A binder to this site on Acinetobacter TsaB, a tRNA threonylcarbamoyladenosine biosynthesis protein, faced a mixed chemical problem. The surface consisted mostly of loops, with tryptophan and aliphatic side chains beside carboxylates and backbone groups, so covering the hydrophobic parts also meant satisfying their polar neighbours. All structures and changes in binding here came from a computational model that scored predicted interfaces, and none was measured.

Target sequence: MKLLALESANEQCSVSLINDSQELYFQLDERAKAQTQTILPLTEQALLQTATQLADLTAIAFSRGPGSFSGVRINAAVTQALAWSQDLPVIPVSSLQALAQAAYRLTGLQQVTAVLDARMQEVYIANFCMDDHGIMQAIDEEKLLNYEQATAYCKYKPVGSGSELIKPEHIDSSNISTQISSVIKIQATAQDIAMIARMRAVQQDWVAAEHALPVYLRDDAWKKIPEQGKSN

Starting nanobody: QVQLVESGGGLVQAGGSLRLSCGASGTISDIYYMGWYRQASGKQRELVASISRRGRKIYADSVKGRFTISRDNAKNTVYLQMNSLKPEDTAVYYCKAQTSDYFGKTDYWGQGTQVTVSS

Numbering ran sequentially along each chain, without an antibody scheme. In the starting design, the first incumbent, CDR1 residues Tyr32 and Tyr33 covered target Pro89 and the stretch from Trp206 to Ala208. CDR2 residues Ser52, Arg54 and Arg56 surrounded target Asp87, while CDR3 reached from target Gln204 to Pro226.

## Design 1: G104I

G104I was inferior to the incumbent by the score. Gly104 in CDR3 had only grazed target Val207, and isoleucine found no lasting partner. A new salt bridge from binder Arg53 to target Glu210 did not compensate. The loop may have depended on glycine's backbone freedom.

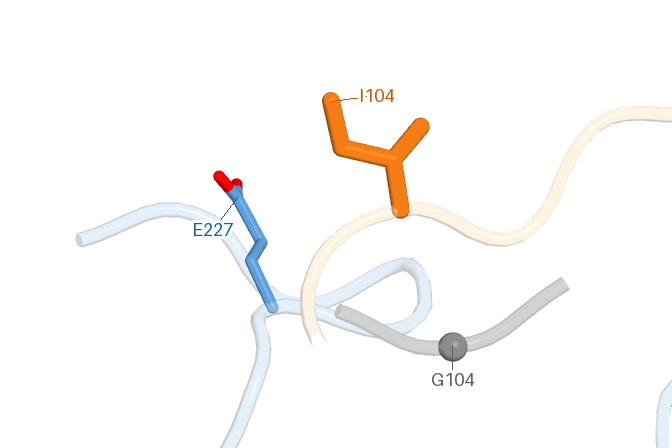
G104I near target Glu227, with the old binder laid onto the new pose (old side chain gray, new orange, target residues blue). Here and below, any dashes link polar atoms that lie close in one sampled model; the text counts only contacts that most of the models share.

## Design 2: Q98L/G104S

Predicted affinity fell sharply with Q98L/G104S, and the binder could not be placed reliably. Gln98 in CDR3 had hydrogen-bonded to target Trp206 and the Gln204 backbone, which a leucine side chain cannot do. Losing Gly104 may also have contributed.

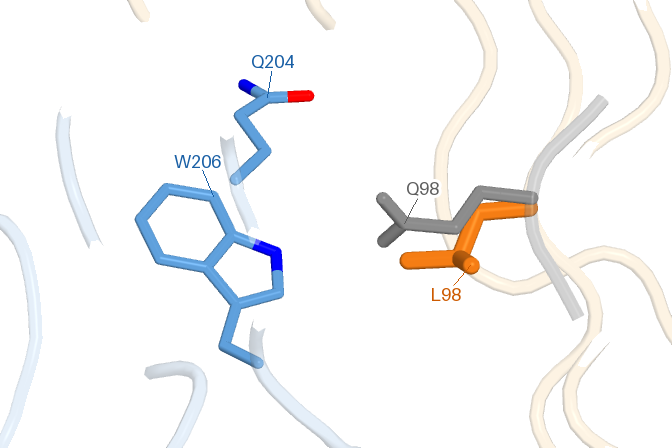
Q98L with target Gln204 and Trp206.

## Design 3: Y32L/F103K

Y32L/F103K was expected to be a much weaker binder. Tyr32 had rested against target Pro89, Val207 and Ala208, whereas the smaller leucine reached only Ala208. In CDR3, Lys103 brushed target Gly229 in place of phenylalanine's packing against Pro226. Despite new contacts elsewhere, binder Gln98 and Ser100 lost hydrogen bonds to target Trp206 and Ala208, respectively. Either substitution could have been responsible.

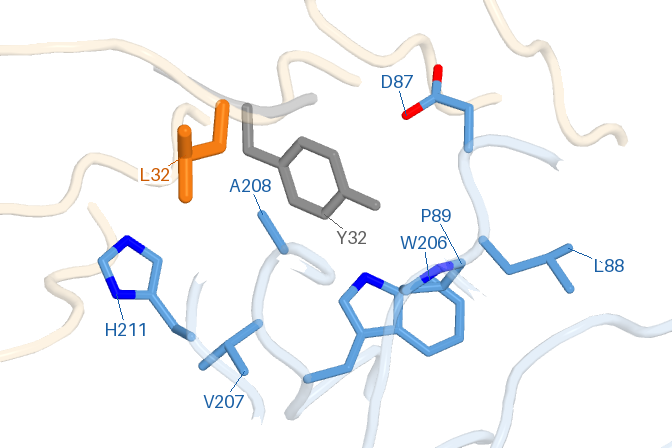
Y32L with target Pro89, Val207 and Ala208.

## Design 4: D101R/Y102I

By the score, D101R/Y102I was far inferior. In the incumbent's CDR3, Asp101 had scarcely met the target, while Tyr102 lay against target Leu213 and hydrogen-bonded to the Lys223 backbone. Isoleucine lacks both ring and hydroxyl, but without a dependable pose the cause remained open.

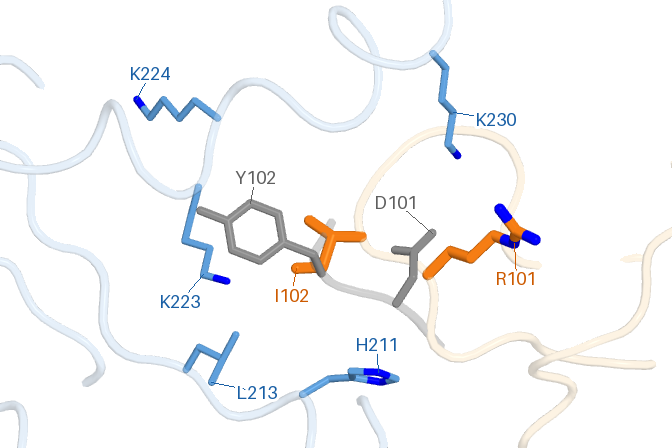
D101R/Y102I laid onto the earlier pose, near target His211, Leu213 and Lys223.

## Design 5: K105R

K105R left predicted affinity essentially unchanged and was not kept. Lys105 in CDR3 had lain along target Gln204 and Asp205. Arginine stayed against Asp205 and formed a salt bridge with it, and binder Arg53 paired with target Glu210. These ion pairs may have repaid little more than the cost of shedding water.

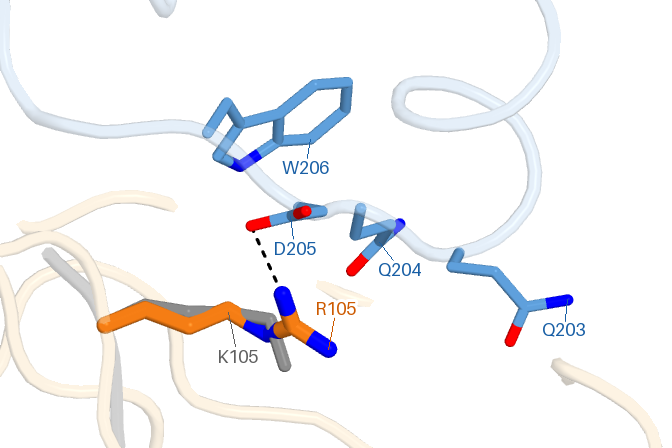
K105R beside target Gln204 and Asp205.

## Design 6: S52I/R56V

S52I/R56V brought a large fall in predicted affinity. Ser52 had hydrogen-bonded to target Asp87, while Arg56 lay across target Asp87 and Leu88 and bonded to the backbone of Ala55 and Leu57. Aliphatic side chains cannot supply those bonds, which may explain why no convincing complex emerged.

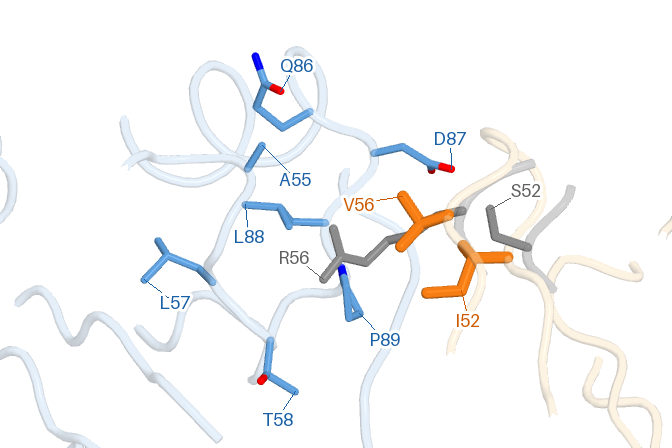
S52I/R56V laid onto the earlier pose, near target Ala55, Leu57 and Asp87.

## Design 7: Y32W/R56Y

Y32W/R56Y was greatly inferior by the score, and its placement was uncertain. Tryptophan might have crowded Tyr32's seat on target Pro89, Val207 and Ala208, or tyrosine might have failed to reproduce Arg56's bonds to the target backbone.

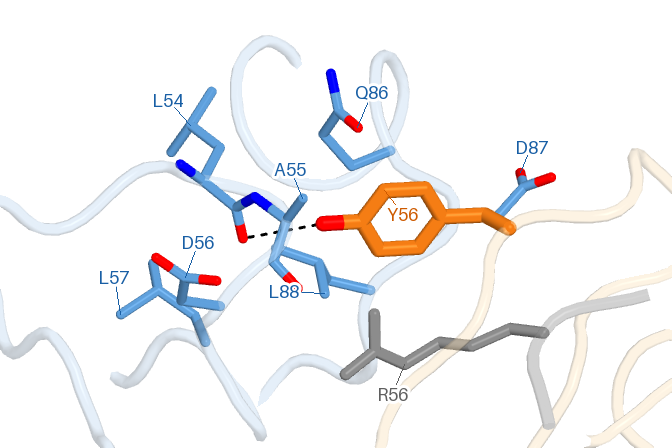
R56Y with target Ala55, Leu57, Asp87 and Leu88.

## Design 8: Y102I/G104R

Much weaker binding was expected of Y102I/G104R, which gave no trustworthy pose. It removed the ring that covered target Leu213 and put a long, charged side chain where glycine had skimmed target Val207. Both designs containing Ile102 fared badly, although neither isolated it.

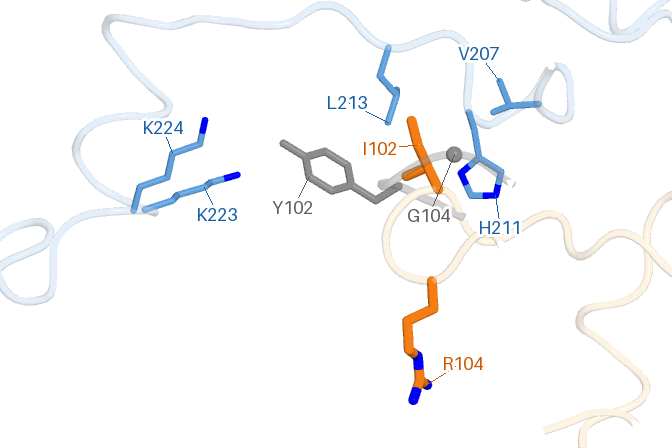
Y102I/G104R near target Val207, Leu213 and Lys223.

## Design 9: S52K/R56F

With S52K/R56F, predicted affinity fell steeply and the binding geometry was unresolved. Lysine could in principle pair with target Asp87, but may have been too long to replace serine there. Phenylalanine had no donors for the backbone of target Ala55 and Leu57.

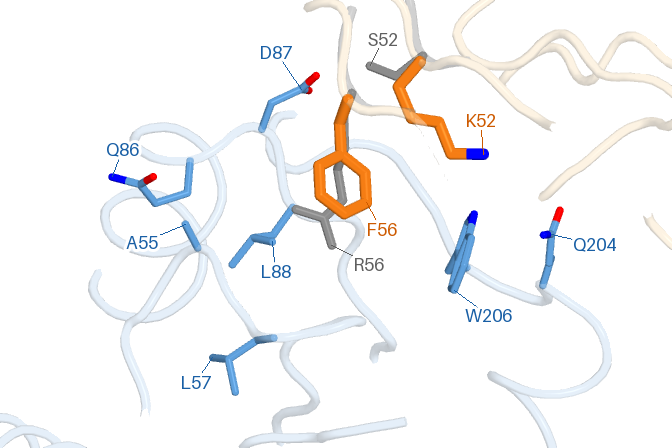
S52K/R56F laid onto the earlier pose, near target Ala55, Leu57 and Asp87.

## Design 10: Y33S

Y33S was far inferior by the score. Tyr33 had packed against target Trp206, as had binder Ile58, and with serine no reliable complex was predicted. This lone substitution suggested that covering the indole with a large side chain helped anchor the interface.

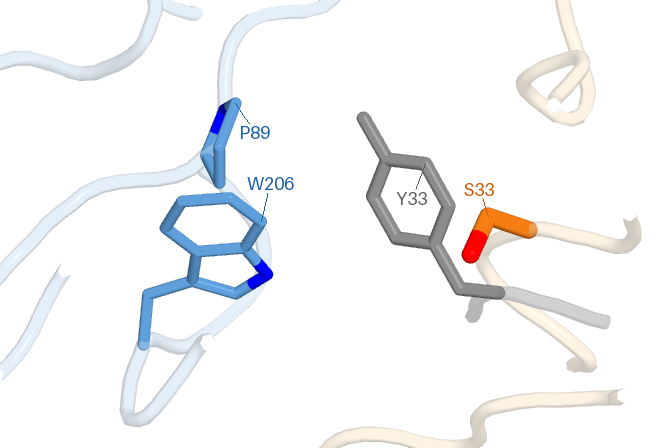
Y33S with target Pro89 and Trp206.

## Design 11: Y102P

Predicted affinity rose with Y102P, which became the incumbent. Proline gave up tyrosine's hydrogen bond to the target Lys223 backbone, kept contact with Leu213 and added packing against His211. Its compact ring may have fitted this patch while restraining CDR3 in a useful shape, something isoleucine would not do in the same way.

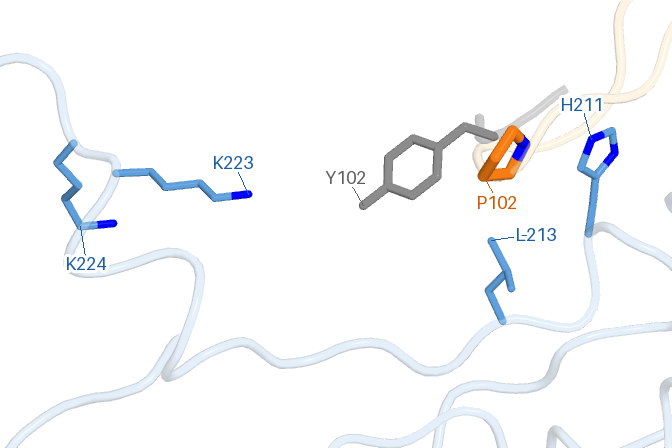
Y102P with target His211, Leu213 and Lys223.

## Design 12: D101R/F103N

D101R/F103N was expected to be a stronger binder than the incumbent and was carried forward alongside Pro102. Local contacts did not explain the gain: Arg101, like aspartate, only grazed target Val207 and His211, and neither Phe103 in the incumbent nor Asn103 had a steady partner.

Elsewhere, binder Tyr32 left target Pro89 and Val207 to pack against and hydrogen-bond with Asp87. Binder Gln98 gained a bond to the target Trp206 backbone, and binder Arg56 lost its bond to target Ala55. An indirect effect was plausible, but could not be assigned to either substitution.

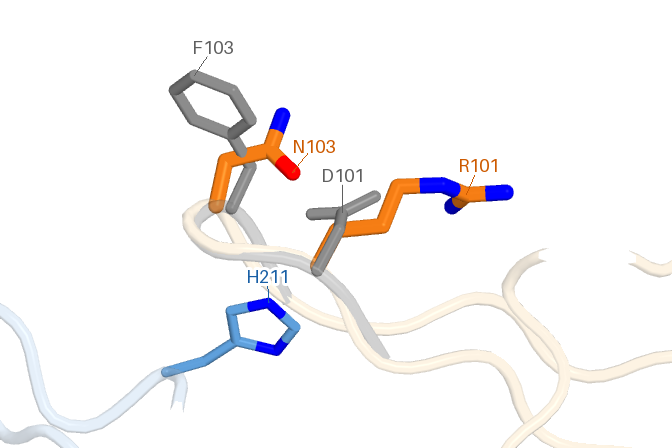
D101R/F103N near target His211.

## Design 13: Y32F/S52T

Against the new incumbent, Y32F/S52T was far inferior by the score. Lacking the hydroxyl, Phe32 lost the bond to target Asp87 and settled on Pro89, Val207 and Ala208. Thr52 retained serine's bond to Asp87. The missing hydroxyl was a possible cause, but threonine's added bulk could have mattered too.

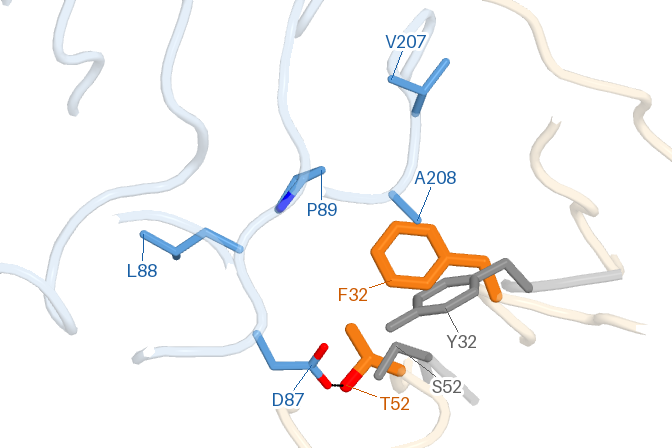
Y32F/S52T with target Asp87, Pro89, Val207 and Ala208.

## Design 14: S52T

S52T alone produced a large fall in predicted affinity. Threonine still hydrogen-bonded to target Asp87, but binder Tyr32 lost its hold on that residue, and binder Gln98 exchanged its backbone bond at target Trp206 for one to the side chain. The extra methyl group may have disturbed the arrangement around the carboxylate, so the preceding loss could not be pinned on Phe32.

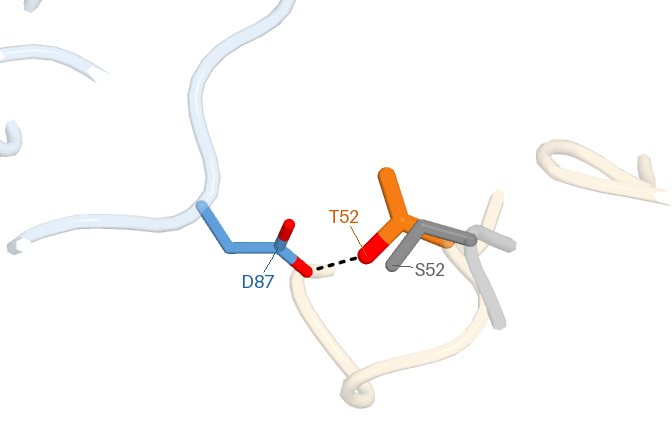
S52T beside target Asp87.

## Design 15: Y32F/Q98N

A much weaker binder was expected from Y32F/Q98N. The pose shifted, and Phe32 left target Asp87 for the hydrophobic patch around Pro89 and Trp206. Asn98 bonded to the target Gln204 backbone and Trp206, but missed the latter's backbone. Binder Arg54 also lost its packing against target Trp84, and binder Ser100 its bond to target Ala208.

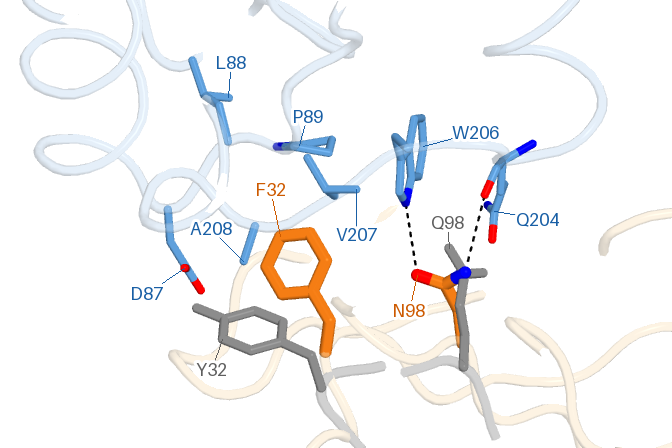
Y32F/Q98N with target Asp87, Pro89, Gln204 and Trp206.

## Design 16: Q98N

Q98N by itself was far inferior by the score. Glutamine had bonded to the backbone of target Gln204 and Trp206, which asparagine hardly reached. Binder Tyr32 and Ser100 also lost their bonds to target Asp87 and Ala208, respectively. The same amide on a chain one methylene shorter apparently could not hold this arrangement.

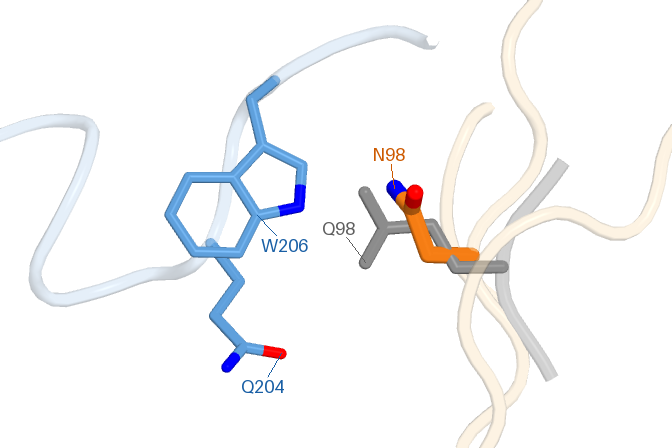
Q98N with target Gln204 and Trp206.

## The resulting interface

The best design was Design 12, carrying D101R/Y102P/F103N. It was far superior to the start by the score, and its interface was predicted with confidence.

Final nanobody: QVQLVESGGGLVQAGGSLRLSCGASGTISDIYYMGWYRQASGKQRELVASISRRGRKIYADSVKGRFTISRDNAKNTVYLQMNSLKPEDTAVYYCKAQTSRPNGKTDYWGQGTQVTVSS

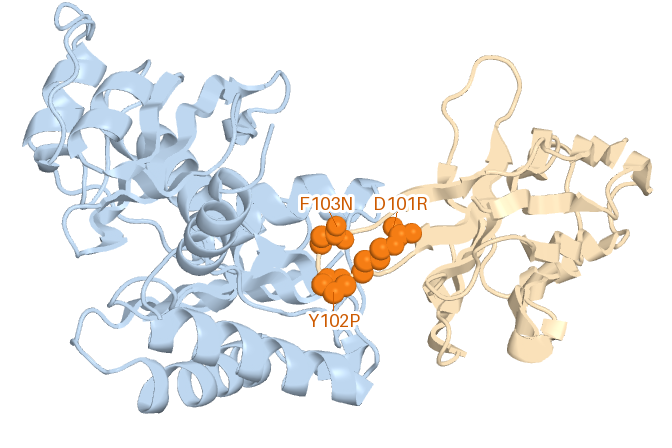
The final complex, with the target pale blue, the binder pale orange and side chains that differ from the start as orange spheres.

The predictions favored an aromatic Tyr33 over target Trp206, a full-length Gln98 reaching the neighbouring target backbone, and a small Ser52 hydroxyl at target Asp87. They also preferred proline to tyrosine at binder position 102, against target His211 and Leu213. Single substitutions supported each of these preferences. Support for binder Tyr32 and Arg56, hydrogen-bond donors that also packed around target Asp87, came only from paired changes, as did support for Arg101 with Asn103.

The predictions argued against shrinking binder Tyr33, shortening Gln98, enlarging Ser52 or putting a bulky residue in place of Gly104. Extra salt bridges brought no evident benefit. What the model favored at this target was hydrophobic cover together with polar side chains closely matched in length and shape to their partners.